Researcher: What is the target, and where does the binder sit on it?

Modeller: It is a Suppressor of fused-like domain-containing protein from Bacillaceae, possibly just one domain of it. The binder is a nanobody, modelled on a site formed mostly by helices and loops, with both aromatic and acidic side chains. Every structure and outcome here comes from prediction, and no binding has been measured.

Researcher: The target sequence is: MWPFKKRQKVSGSGAPVYKYESKETKFEGVRDYDFEAKEKFEHHIETYIGKINGVFHEIVSNLVHLDVYHVAPTPEKPFHTLVTHGMSDLAMDVPPGAEDWRFAELVCFLPKEYDISDDAFQDDRNYWPIGNLKFLARFPHEYNTWLAYGHTLQNGNPIQPFTSGTKLCASLLIPPTIVDGKFFSLKVRDDKNIFIYNVMPIYKEEMDYKMEHGVDNLCERFDLFGVNDIYNLNRMNTCK

The starting nanobody is: EVQLVESGGGLVQAGGSLRLSCVASGIGARLNSMAWYRQPPGNERDWVATIMYRRIFYADSVKGRFTVSRDNAKNTLYLQMNSLEPEDTATYYCWDLSEVIWGQGTLVTVSS

The two are predicted to dock like this:
Amino acid sequence: MWPFKKRQKVSGSGAPVYKYESKETKFEGVRDYDFEAKEKFEHHIETYIGKINGVFHEIVSNLVHLDVYHVAPTPEKPFHTLVTHGMSDLAMDVPPGAEDWRFAELVCFLPKEYDISDDAFQDDRNYWPIGNLKFLARFPHEYNTWLAYGHTLQNGNPIQPFTSGTKLCASLLIPPTIVDGKFFSLKVRDDKNIFIYNVMPIYKEEMDYKMEHGVDNLCERFDLFGVNDIYNLNRMNTCK
Amino acid sequence: EVQLVESGGGLVQAGGSLRLSCVASGIGARLNSMAWYRQPPGNERDWVATIMYRRIFYADSVKGRFTVSRDNAKNTLYLQMNSLEPEDTATYYCWDLSEVIWGQGTLVTVSS
């Protein structure tokens, strides 16, 4: 078909049906660091979350230089915070009309008891939150697409739990809810706003519910059952 | 098939107030992630406000003057605009982030 002998699939409306190709379709990005944004982003974290205690460096990145910042728990904020930096150095491929939403970073929140030591992170069963953040931060650039509010990504194909001992198996992007709402967005310049999405691990039934009923209805169920941003591998499945 | 229709625009003197409505209609219509934008005459569209579940975000230029709300039973998003200034003159659009759908717009003119 391709060079074009095997025909692309076409939907019932006649529109092409695009499949995301593997890594080979992702070389269109620009690998520039936005140093002004980095400085403002670090100040933003320190203003609304706390002192940056560490950085998990990406040794090799094909599209962006990606780091994960760590803010340790305090009595006032009794959770670990992991925030990506570098995803927003490259604009996502957004639909026409969504240009203001083309820059993003990701955050997740771990229980204060979570073992984030270097030794514990040698175990993939414990490292998975950082692995998932890094995967999601590269995803829109590798697949020429975007991530925004209410978007979900399943873990693997076929879908797999993130780690042993849980059925959590997909990521949902929503604004952070356990910190000051001003953390959600950062204006770097007139033409660059960065939106910082909480990566919430969800169950298959919750992903299906979101697809049928919308993200706001799923968020309402989270509120009803006391589910918040802090990771809990054994939390109630709100849609079972 | 989902449509967004804005209304409530008109002529108002500086310092006045208006309330804009955006009605979502069609099969499966929902008010999920919604935003207000405005396009001043001869200029690009500017972001005004966004609602995501229970969080509402405002552009600095409208904070304290504009309020977003919604009525899910009526599939209607509102923009209450107070203390209007001539620089608020624009066509106002509602926008659905998830479907990437724009309304037709409603013109607000603020006279000095």

Numbering runs sequentially along each chain, without an antibody scheme. What does the first step, R55Y in CDR2, do?

Modeller: Predicted binding is about the same, so the starting design remains the baseline, the best design so far, on which each replacement is made. The binder's Arg55 hydrogen-bonds to the backbone of target Pro176, Thr177 and Val179, whereas tyrosine simply rests against Thr177. Those bonds seem dispensable, at least with tyrosine in this position.

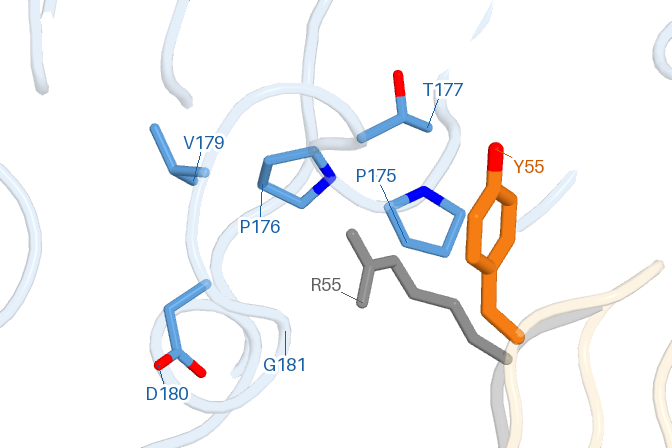
R55Y, with the old side chain gray, the new one orange, and target residues including Pro176, Thr177 and Val179 blue. Each close-up shows one of several predicted models, with close polar atoms joined by dashes; the description keeps to bonds found in a majority of the models.

Researcher: What about Y53K, in the same loop?

Modeller: It is predicted to impair binding severely and is dropped. The binder's Tyr53 lies along a target helix, touching Asp216, Cys219, Glu220 and Asp223 and hydrogen-bonding to Asp223. Lysine might seem suited to that acidic surface, yet the variant cannot be placed reliably. Positive charge apparently does not substitute for the broad ring.

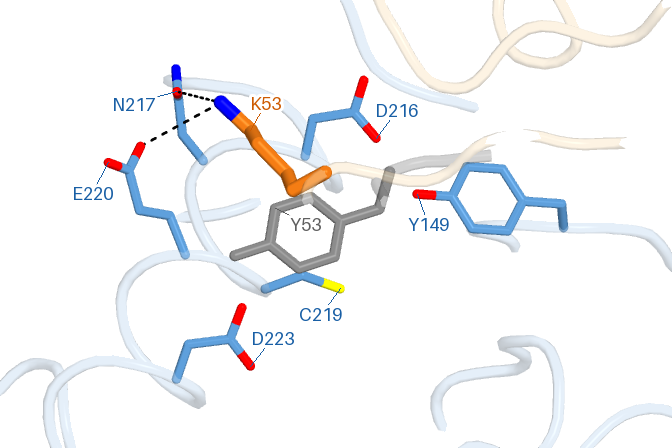
Y53K beside target Asp216, Cys219, Glu220 and Asp223.

Researcher: And S33N, in CDR1?

Modeller: Predicted binding is much weaker, so serine stays. The binder's Ser33 sits against target Tyr149, and with asparagine no dependable binding arrangement emerges. There may be too little room for the larger amide side chain.

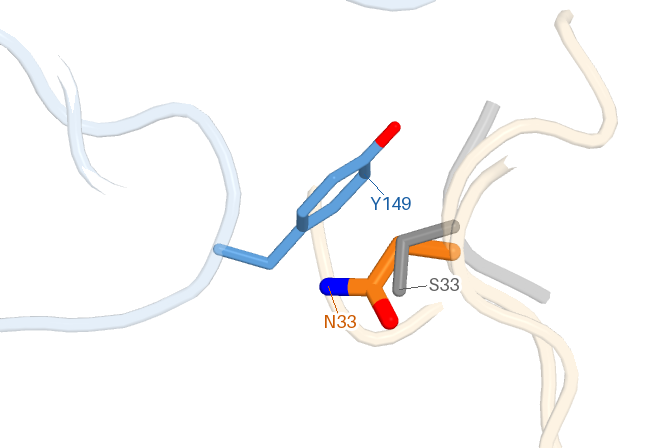
S33N next to target Tyr149.

Researcher: How does F57Y, in CDR2, fare?

Modeller: It outperforms the baseline in silico and is carried forward. Both rings lie against target Phe184, so tyrosine preserves the aromatic contact while adding a hydroxyl. No new interaction appears at this step to explain the gain.

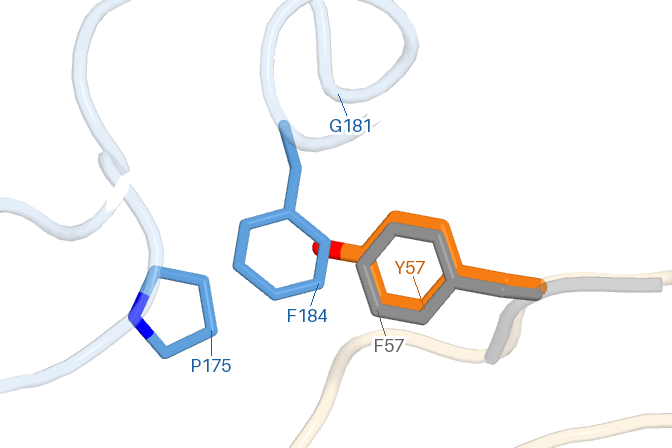
F57Y with target Pro175, Gly181 and Phe184.

Researcher: What happens with V100M, in CDR3?

Modeller: It is predicted to be harmful, and valine is retained. Either side chain touches target Pro95 and Trp146. Elsewhere, binder Ser33 gains hydrogen bonds to target Tyr149 and Asp216, while binder Tyr53 loses contact with Asp216. The longer methionine may shift the nanobody unfavorably, though these mixed changes do not settle the cause.

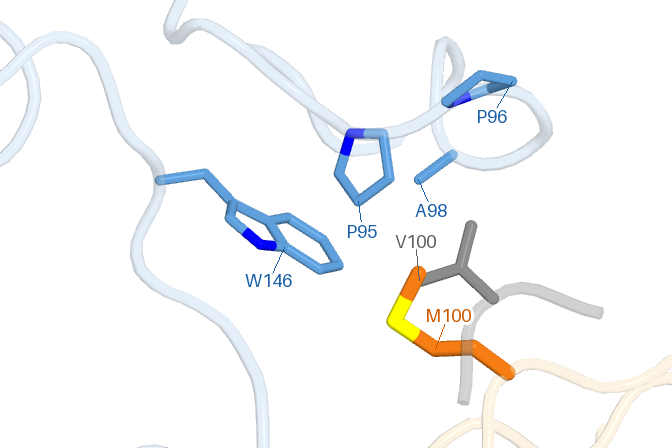
V100M near target Pro95 and Trp146.

Researcher: What does Y53P do?

Modeller: It underperforms badly in silico and is discarded. The variant has no trustworthy placement on the target. Proline removes the aromatic ring and hydroxyl that meet the target helix, and it also constrains the CDR2 backbone. Either effect could contribute.

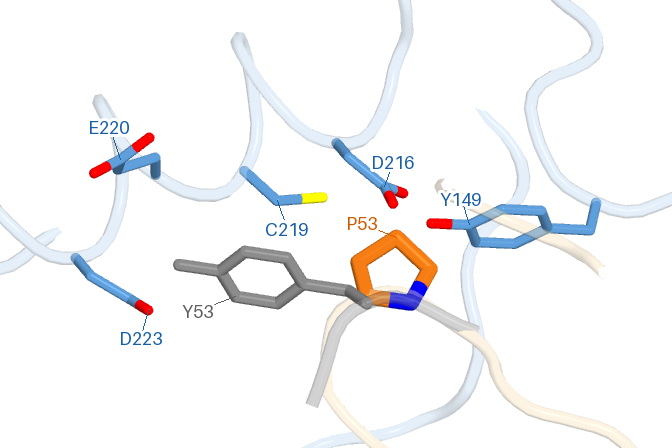
Y53P laid onto the earlier design's pose, near target Asp216, Cys219, Glu220 and Asp223.

Researcher: And R55K?

Modeller: Predicted binding is far weaker, so arginine remains. In the baseline, binder Arg55 bonds to the backbone of target Pro176, Thr177 and Val179 and also touches Gly181. With lysine, the complex becomes uncertain. Since tyrosine is tolerated in the starting design, charge is unlikely to be what matters. Perhaps the position prefers a broad, flat group, which arginine and tyrosine share.

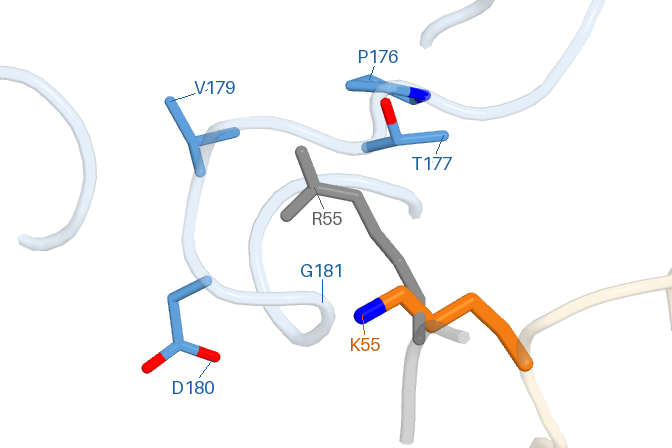
R55K alongside target Pro176, Thr177, Val179 and Gly181.

Researcher: What comes of L97M, in CDR3?

Modeller: This replacement is predicted to improve binding and joins F57Y in the baseline. Leucine touches target Trp101 and Trp146, while methionine keeps only Trp101, and binder Arg30 gains contact with target Gly214. A flexible, sulfur-containing side chain can fit well against an aromatic ring, but the contacts alone do not clearly explain the benefit.

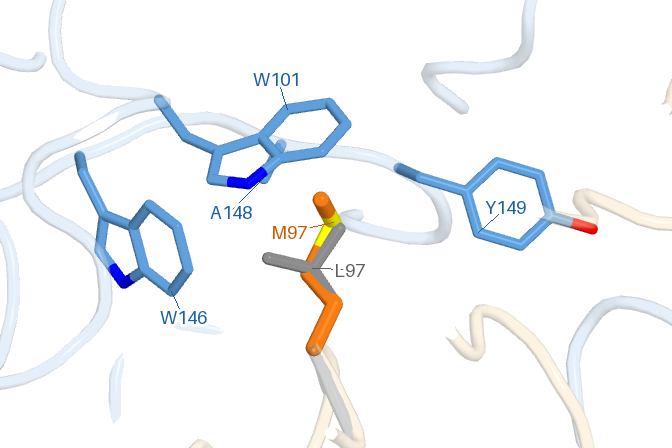
L97M among target Trp101, Trp146 and Tyr149.

Researcher: How about S33G?

Modeller: Predicted binding is stronger, and glycine is kept. Where serine presses against target Tyr149, glycine only grazes Tyr149 and Asp216. The gains appear elsewhere: binder Asn32 meets target Gly214, the backbone of binder Tyr53 hydrogen-bonds to target Tyr149, and binder Tyr57 bonds to the backbone of target Gly181. Binder Met52, however, loses contact with target Trp101. Removing the side chain may let the surrounding loops settle more closely.

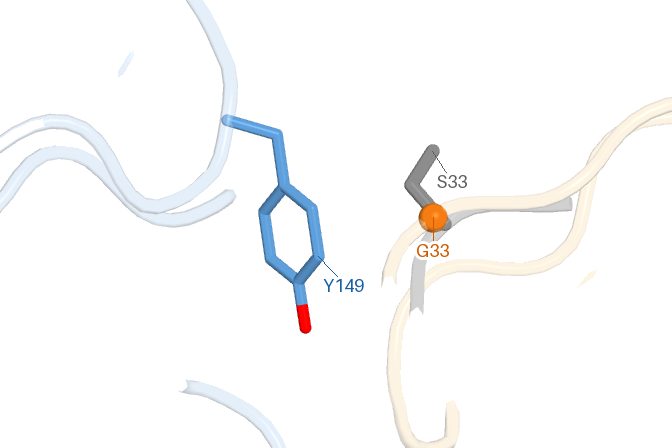
S33G beside target Tyr149.

Researcher: What does G33D do from there?

Modeller: It is predicted to be very harmful, so glycine stays. Glycine's light contact gives way to a complex with no reliable arrangement. Aspartate adds bulk and a negative charge near target Asp216. Repulsion is possible, but neutral asparagine also fares poorly, which points toward crowding.

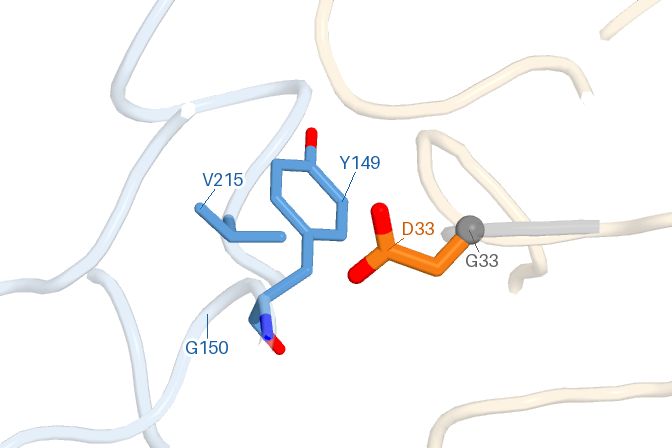
G33D laid onto the earlier design's pose, with target Tyr149, Gly150 and Val215.

Researcher: And S98Q, in CDR3?

Modeller: It is predicted to be helpful and enters the baseline. The binder's Ser98 has no consistent contact with the target, whereas glutamine hydrogen-bonds to the backbone of target Tyr149, probably thanks to its longer reach. Binder Asn32 also gains a hydrogen bond to target Asp216, while the backbone of binder Tyr53 loses its bond to Tyr149.

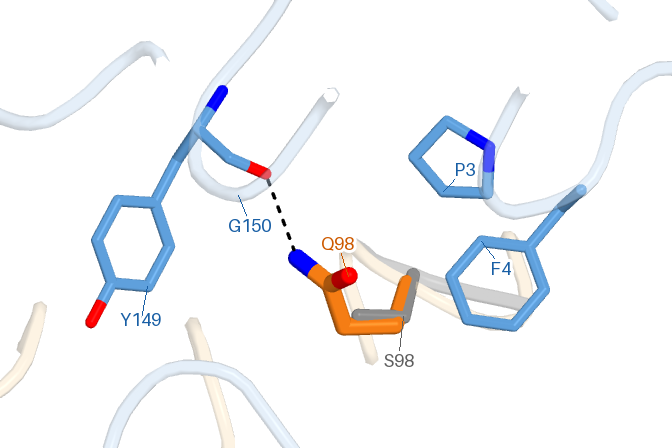
S98Q near target Tyr149 and Gly150.

Researcher: What is the effect of Y53S?

Modeller: Predicted binding is much weaker, and tyrosine is retained. Serine touches target Cys219 and bonds through its backbone to Tyr149 and Asp216, but gives up tyrosine's contacts with Glu220 and Asp223. Binder Asn32 loses a hydrogen bond to target Asp216, as does binder Tyr57 to target Gly181. Binder Met52 and Arg55 gain contacts with target Trp101 and Thr177 respectively, apparently without compensating. As with lysine and proline, the likely cost is losing tyrosine's coverage of the helix.

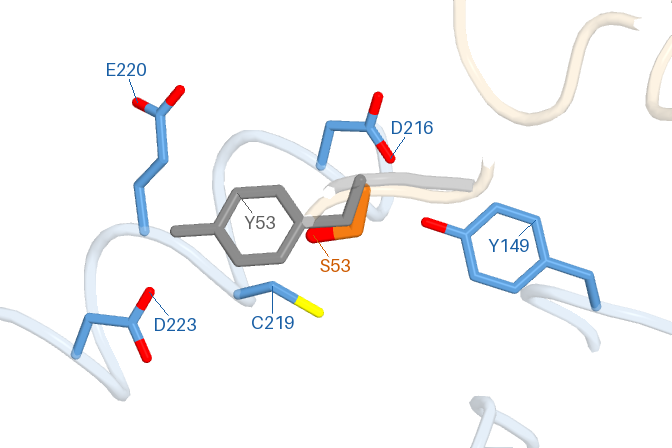
Y53S with target Tyr149, Asp216, Cys219, Glu220 and Asp223.

Researcher: How does G33F fare?

Modeller: In silico it underperforms by a wide margin and is set aside. The nanobody no longer finds a convincing position. A large ring where glycine just skims target Tyr149 and Asp216 probably crowds the interface, consistent with asparagine and aspartate.

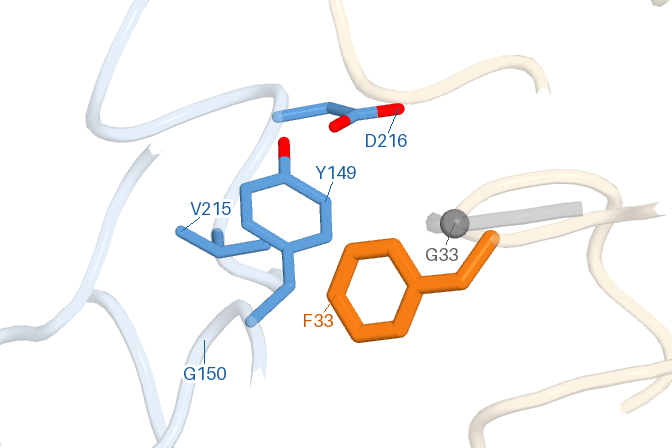
G33F among target Tyr149, Gly150, Val215 and Asp216.

Researcher: What about N32D, in CDR1?

Modeller: It is predicted to be harmless but brings no gain, so the baseline stands. Both residues touch target Gly214, Val215 and Asp216 and bond to the Val215 backbone. Aspartate loses asparagine's hydrogen bonds to Asp216 and puts a like charge beside it. The contacts do not explain why that costs so little, though the preserved shape may help.

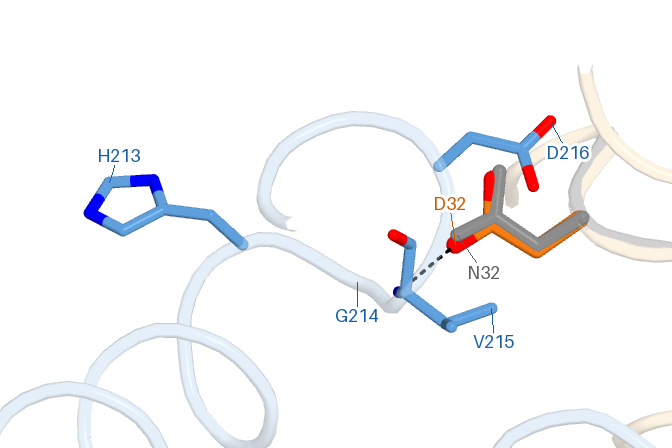
N32D beside target Gly214, Val215 and Asp216.

Researcher: Which design is best overall?

Modeller: The one carrying S33G/F57Y/L97M/S98Q. Its predicted binding is much stronger than that of the starting nanobody, and its interface is modelled with confidence.

Its sequence is: EVQLVESGGGLVQAGGSLRLSCVASGIGARLNGMAWYRQPPGNERDWVATIMYRRIYYADSVKGRFTVSRDNAKNTLYLQMNSLEPEDTATYYCWDMQEVIWGQGTLVTVSS

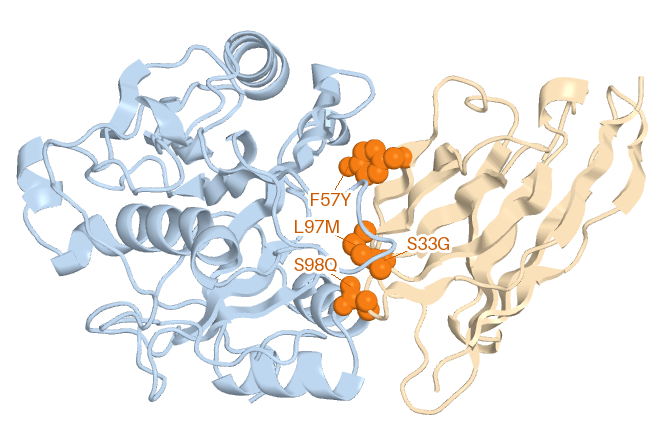
The whole final complex, with the target pale blue, the binder pale orange and the side chains changed by S33G/F57Y/L97M/S98Q as orange spheres.

Researcher: So what does this target want from a binder?

Modeller: The predictions favor tyrosine at binder position 53, covering the acidic helix, and glycine at 33, where space seems tight. They also favor tyrosine at 57 against target Gly181 and Phe184, methionine at 97 against target Trp101 and Tyr149, and glutamine at 98 to reach the Tyr149 backbone. Valine is preferred to methionine at 100. Position 55 accepts arginine or tyrosine, and position 32 asparagine or aspartate.

Other binder residues support the modelled interface but are untested by replacement. Arg54 and Arg70 form salt bridges with target Asp223 and Asp216 respectively, Arg30 and Tyr37 supply hydrogen bonds, and Thr50, Met52 and Trp95 meet the target's aromatic residues.

The predictions disfavor lysine, proline or serine at 53, asparagine, aspartate or phenylalanine at 33, and lysine at 55. Acidic as this site is, they suggest choosing side chains for shape and fit before charge.